Our target is a cytotoxic translational repressor from a toxin-antitoxin stability system of Desulfitobacterium. The site combines a stretch of beta sheet with neighbouring helices.

Here is the target sequence: MNEFQKEGECVYLVLMTKTADRELNKLPSDIRHKIESSILGLKTWQGNIIKLSGTKNEYRLREGKYRVLFILENGTLYIAGIDDRKDVYRKRG

We start from this 82-residue minibinder: SFERIPMILSGKNPKDMVEELKARLRERFSDEEVETILRGFAAAAAVSPGEDFSAVMEKNGRPVMISAGSDIAEAVKERANQ

Modelled complex:
Amino acid sequence: MNEFQKEGECVYLVLMTKTADRELNKLPSDIRHKIESSILGLKTWQGNIIKLSGTKNEYRLREGKYRVLFILENGTLYIAGIDDRKDVYRKRG
Amino acid sequence: SFERIPMILSGKNPKDMVEELKARLRERFSDEEVETILRGFAAAAAVSPGEDFSAVMEKNGRPVMISAGSDIAEAVKERANQ
């Protein structure tokens, strides 16, 4: 009973760090709206969610080429940042 | 885009701050939603003391962010531990 309710009935609280919010606000409007919608979908565990191997509770939500980094703790999802995979590759030139 | 609602409270102690926060939130959210937000702020204060967080909620099909400073989250945490 305690940790299940996963059949689409579980509703999570989503918290945004200030850093994640700033990163979100820097994105172009169309992309920003898509990511915002994907973040809302996390309240019911919707979307392309990937748990990071070797971590207790770290996850990523993929939206196109972007990844929303979040941590699940006690029924709450903490949005820690928004990564653009292109930015990693751009650093190498 | 998220509608951002900053919580600016006039209470001077944890009890007054939390009661004011609840009153402000109930202008927009159900009692259940308010309790969920409070629980989240308390948890955030415990996990990352001193950091600001915003609760992501939905109202009328639109995302809304409730922003509270770390002092408010800490006050919520203290009241929850009574």

The binder's second strand pairs with the target's backbone at Val14 and Met16, while its N-terminus meets the helices. Every structure and outcome we discuss is computed from a predicted interface, not measured. Each mutant is made from, and compared with, the best design so far, the incumbent.

## Mutant 1

We begin with lysine in place of Ser1, whose backbone hydrogen-bonds to target His33 and Glu36, and tryptophan in place of Ser54, which pairs with target Met16. The mutant ranks far lower. Trp54 keeps the pairing and adds target Lys18 and Asp21, but Lys1 loses the hydrogen bonds. Either substitution could be responsible.

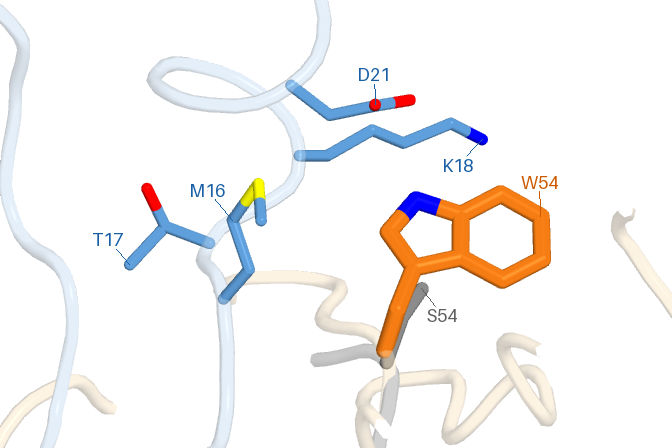
Tryptophan (orange) in place of Ser54 (gray), with target Met16, Lys18 and Asp21 (blue). Here and below, any dashes link polar atoms that lie close in one sampled model; only those that persist from model to model count as bonds in the text.

## Mutant 2

In the binder's second helix, we try leucine in place of Ala44, which grazes target Leu15 and Tyr78. This is predicted to be strongly deleterious. No reliable pose emerges, perhaps because leucine lacks room.

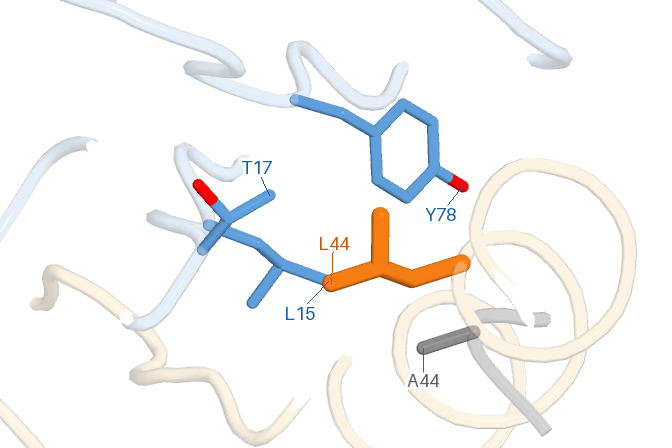
Leucine in place of Ala44, near target Leu15, Thr17 and Tyr78.

## Mutant 3

Next comes arginine in place of that same Ala44, with tryptophan in place of Phe53, which rests against target Thr17 and Tyr78. The pair scores far below the incumbent. The binder's placement is again uncertain, and either larger side chain might crowd the sheet.

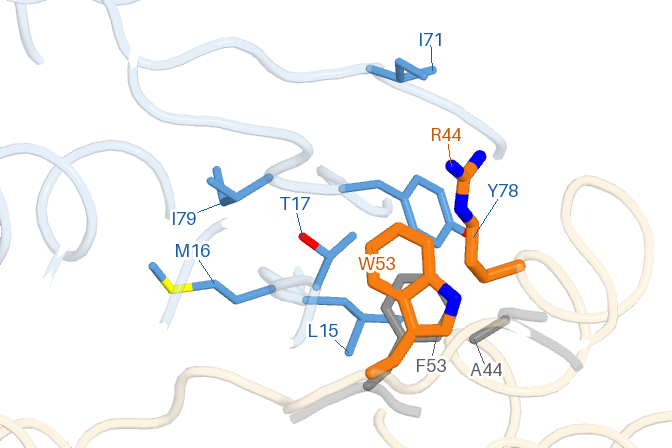
Arginine in place of Ala44 and tryptophan in place of Phe53, near target Leu15, Thr17 and Tyr78.

## Mutant 4

What about valine in place of Ala44, beside target Leu15 and Tyr78? It underperforms in silico. Valine contacts Leu15, but binder Phe2 loses its backbone hydrogen bond to target Glu36. Even modest bulk here seems to disturb the fit.

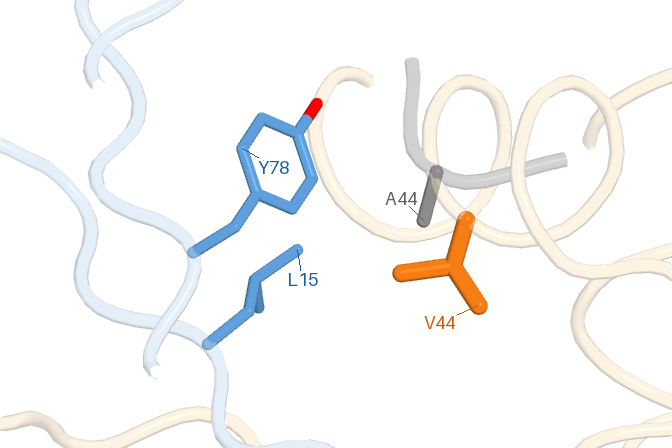
Valine in place of Ala44, beside target Leu15 and Tyr78.

## Mutant 5

Now we have serine in place of Ala43 and phenylalanine in place of Val47, where both old residues only brush target Tyr78. This mutant comes out ahead in the prediction and becomes the incumbent. Ser43 makes a backbone hydrogen bond with Tyr78, and Phe47 lies against target Ile71, Glu73 and Tyr78. The ring plausibly covers surface that valine cannot reach, though we cannot divide the credit.

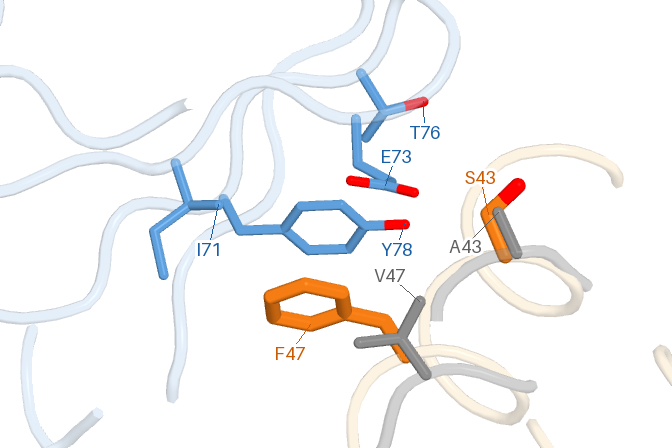
Serine in place of Ala43 and phenylalanine in place of Val47, with target Ile71, Glu73 and Tyr78.

## Mutant 6

Binder Arg4 forms a salt bridge with target Asp21 and a hydrogen bond with Asn25. We try leucine in place of Arg4, plus glutamate in place of Arg39, which skims target Leu13. The result ranks lower. Glu39 remains marginal and Leu4 finds no lasting partner, so the lost polar contacts are the likelier cause.

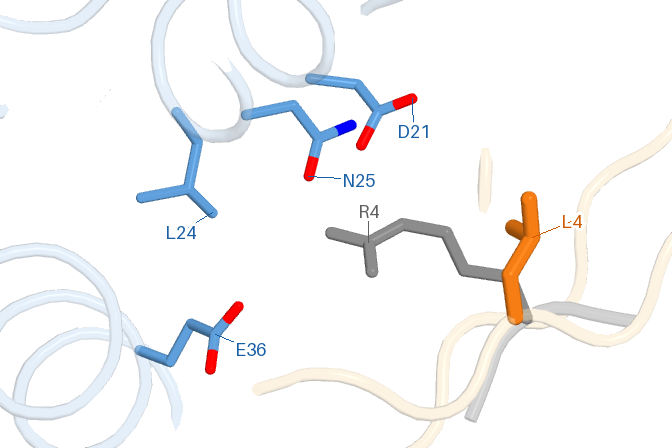
Leucine in place of Arg4, near target Asp21 and Asn25.

## Mutant 7

Here we put lysine in place of both Phe47, which covers target Ile71, Glu73 and Tyr78, and Met65, which touches target Met16 and Asp21. The mutant falls far behind in the prediction. Lys47 and Lys65 form salt bridges with Glu73 and Asp21 respectively, but the Ile71 contact goes, as do hydrogen bonds from binder Arg4 and Ser43. The new charge pairs apparently cannot repay those losses.

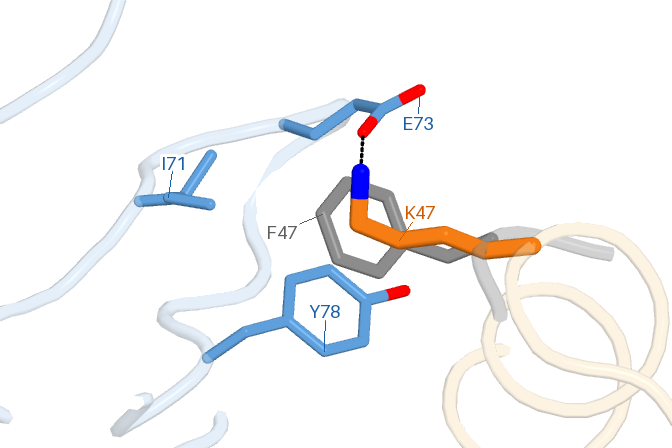
Lysine in place of Phe47, with target Ile71, Glu73 and Tyr78.

## Mutant 8

In the third helix, consider arginine in place of binder Glu78, which has no consistent target contact. It scores below the incumbent. Arginine has none either, so the contacts do not explain this.

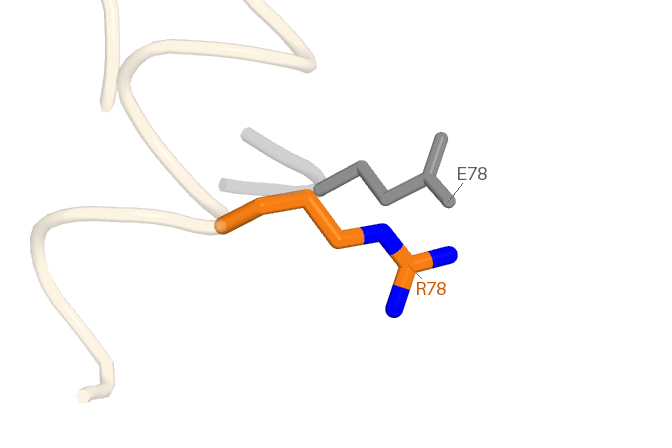
Arginine in place of binder Glu78, with no target residue close enough to draw.

## Mutant 9

We now take arginine in place of Ser1, which lightly touches target Arg32, His33 and Glu36, and lysine in place of Arg4, the partner of target Asp21 and Asn25. Together they are predicted to be deleterious. Lys4 keeps both partners and Arg1 leans on His33, but binder Phe2 loses target Leu24, and binder Met65 loses Asp21. That lost packing may contribute.

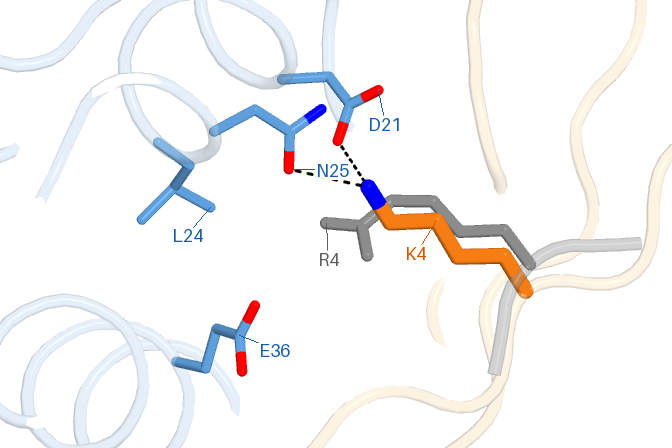
Lysine in place of Arg4, near target Asp21, Leu24 and Asn25.

## Mutant 10

On the third strand, we try glycine in place of Pro63, which sits against target Leu40. It outperforms the incumbent in silico and is carried forward. Glycine hardly reaches Leu40, and binder Phe2 loses target Leu24, so the contacts offer no explanation. Removing proline's ring may let the strand relax.

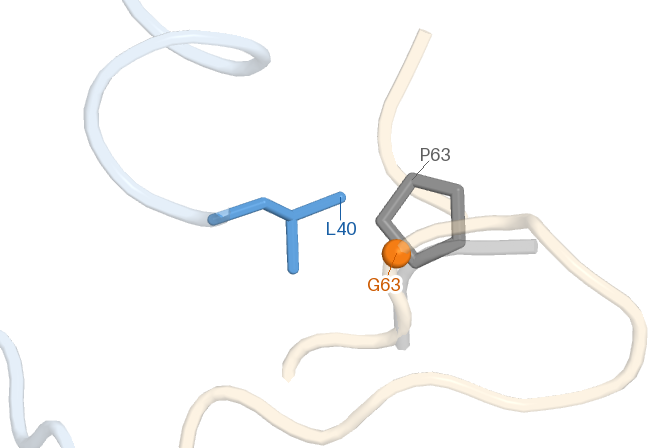
Glycine in place of Pro63, beside target Leu40.

## Mutant 11

On the pairing strand comes valine in place of Ala55, which only grazes target Val14 and Leu15. This ranks higher, giving us a new incumbent. Val55 nestles against Leu15, although binder Val56 loses a backbone hydrogen bond with target Lys43. Valine probably helps because its branched, nonpolar side chain suits both a strand and a leucine neighbour.

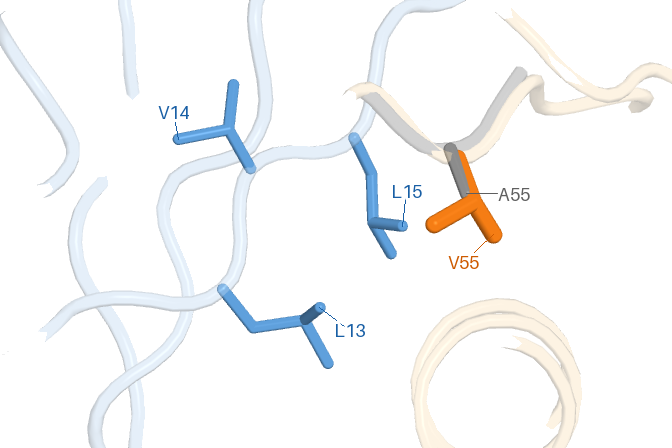
Valine in place of Ala55, with target Leu13, Val14 and Leu15.

## Mutant 12

Binder Phe2 touches target Glu36 and Leu40 and has a backbone hydrogen bond to the former. We try alanine in place of Phe2, with tryptophan in place of Val55, the neighbour of target Leu15. The mutant ranks far lower, and its pose is unreliable. Losing an aromatic anchor, overfilling the strand position, or both could explain it.

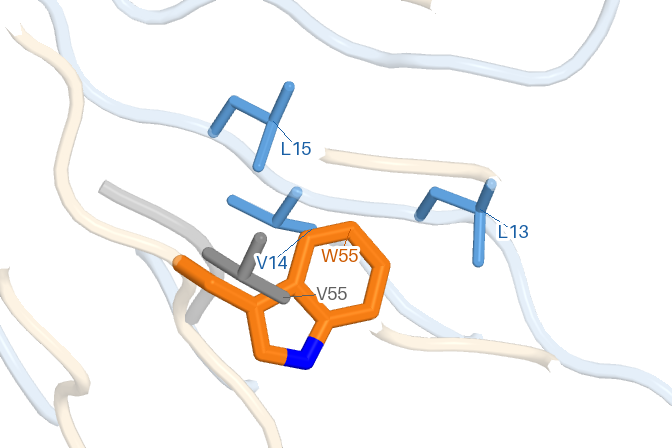
Tryptophan in place of Val55, with target Leu13, Val14 and Leu15.

## Mutant 13

We return to lysine in place of Arg4, now alone. In this incumbent the arginine reaches target Glu36 as well as Asp21 and Asn25. The substitution is predicted to be neutral and is not kept. Lysine holds Asp21 and Asn25, which seems sufficient. That casts suspicion on binder Arg1 in mutant 9, although the background differs.

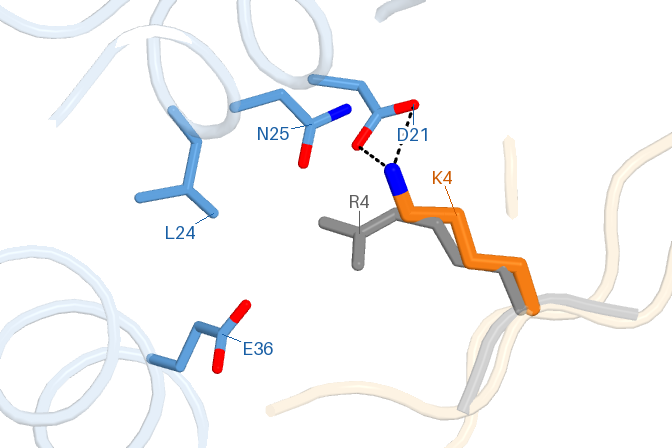
Lysine in place of Arg4, near target Asp21, Asn25 and Glu36.

## Mutant 14

Next is aspartate in place of Glu51, a loop residue touching target Thr17. The mutant ranks about level, so the incumbent stays. The shorter side chain lets go of Thr17, suggesting that this contact matters little.

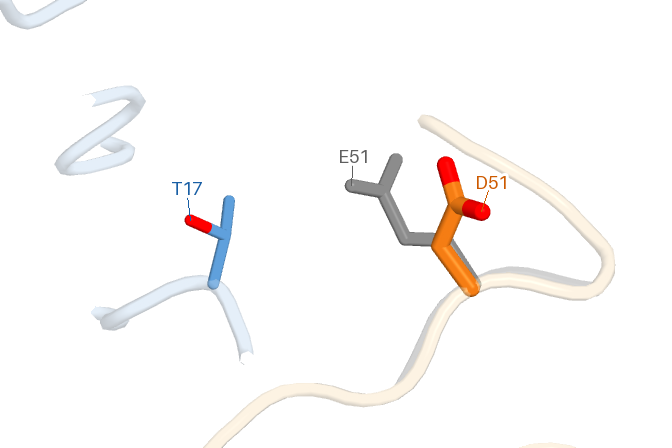
Aspartate in place of Glu51, near target Thr17.

## Mutant 15

Consider leucine in place of Val56, which meets target Val14 through both backbone and side chain. It scores alongside the incumbent and is not adopted. Leucine keeps Val14 and adds target Leu40 and a backbone hydrogen bond with Lys43, while binder Phe2 loses Leu40. Gains and losses may cancel.

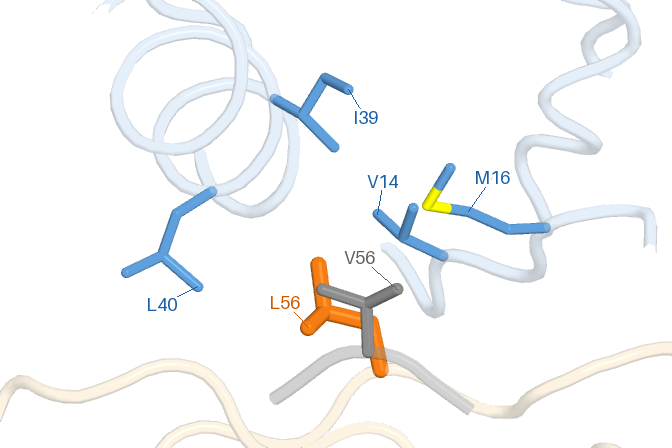
Leucine in place of Val56, with target Val14 and Leu40.

## Mutant 16

Back in the second helix, we put tyrosine in place of Gly40, which skims target Leu13 and Leu15. It comes out behind in the prediction. Tyrosine hydrogen-bonds to target Glu3 and touches Leu13, but the binder shifts: its Ser43 loses target Tyr78, and its Phe47 loses target Ile71. The ring seems to push the helix off its seat.

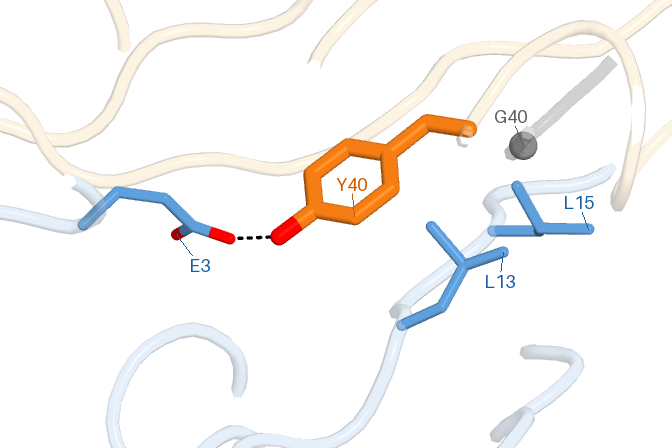
Tyrosine in place of Gly40, with target Glu3, Leu13 and Leu15.

## Mutant 17

Now take tyrosine in place of Phe53, which lies across target Leu15, Thr17 and Tyr78. The prediction is roughly a tie, and phenylalanine stays. Tyrosine keeps those contacts and adds target Met16, so the shared ring probably does the work.

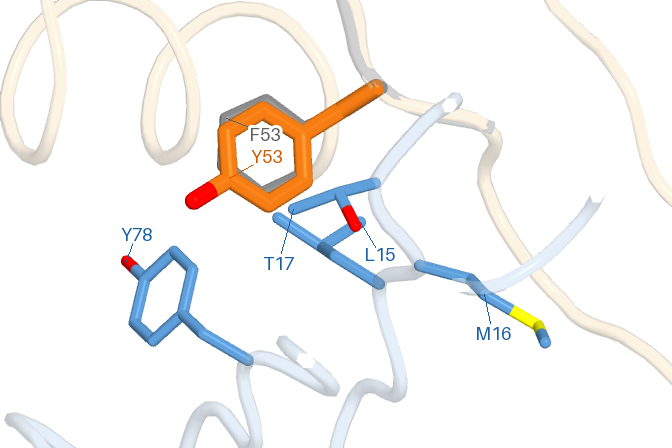
Tyrosine in place of Phe53, with target Leu15, Met16, Thr17 and Tyr78.

## Mutant 18

We try arginine in place of Thr36, which scarcely reaches target Leu13. It ranks about the same and is not retained. Arginine rests on Leu13, and binder Glu58 gains a salt bridge with target Lys43, but these contacts apparently add little.

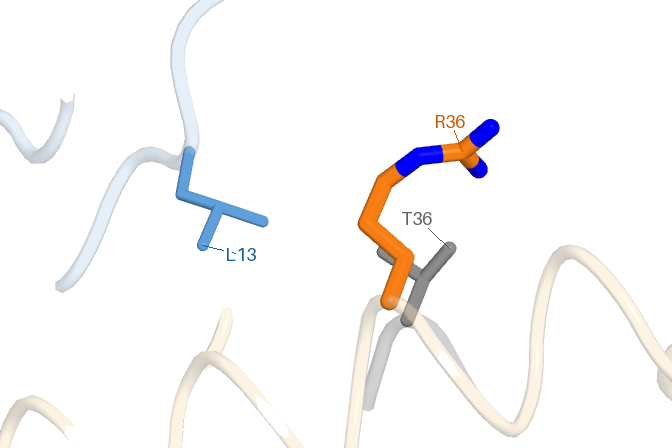
Arginine in place of Thr36, beside target Leu13.

## Mutant 19

What about valine in place of Thr36, at the same fringe by target Leu13? This is predicted to be neutral, leaving the incumbent unchanged. Valine also only brushes Leu13, consistent with a tolerant, peripheral position.

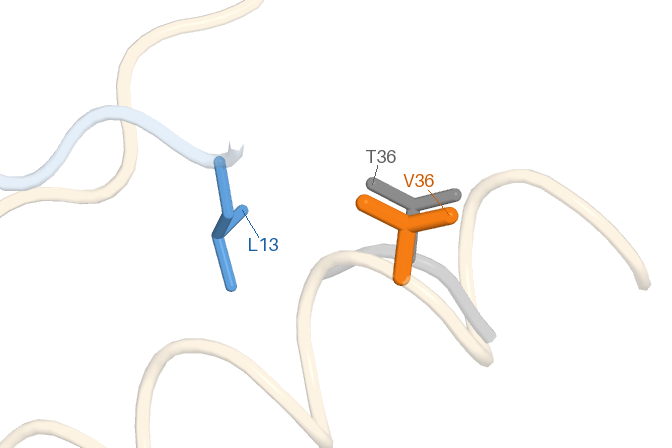
Valine in place of Thr36, beside target Leu13.

## What this target wants

The best design overall is mutant 11, which carries Ser43, Phe47, Val55 and Gly63 and ranks far above the start.

Its sequence is: SFERIPMILSGKNPKDMVEELKARLRERFSDEEVETILRGFASAAAFSPGEDFSVVMEKNGRGVMISAGSDIAEAVKERANQ

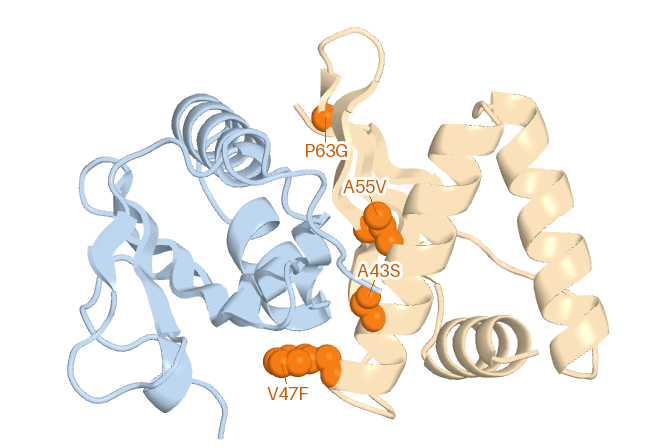
The final complex, with the target pale blue, the binder pale orange and the substituted side chains as orange spheres.

The predictions favor a binder strand whose backbone, at positions 52, 54 and 56, pairs with target Lys18, Met16 and Val14. Around it they favor nonpolar side chains: valine at 55 against target Leu15, phenylalanine or tyrosine at 53, and methionine at 65 over target Met16. Phenylalanine at 47, introduced together with serine at 43, extends the interface around target Tyr78.

Toward the target's helices, the favored design keeps phenylalanine at 2, takes glycine over proline at 63, and offers arginine or lysine at 4 to target Asp21 and Asn25. Binder positions 36, 51 and 56 tolerate the substitutions tried.

The predictions disfavor enlarging binder Gly40 or Ala44, putting lysines at 47 and 65 together and, for unclear reasons, reversing the charge of binder Glu78. Extra contacts alone do not lift a design here: the predictions favor filling available space while keeping side chains small where the binder's helix lies close to the target's sheet.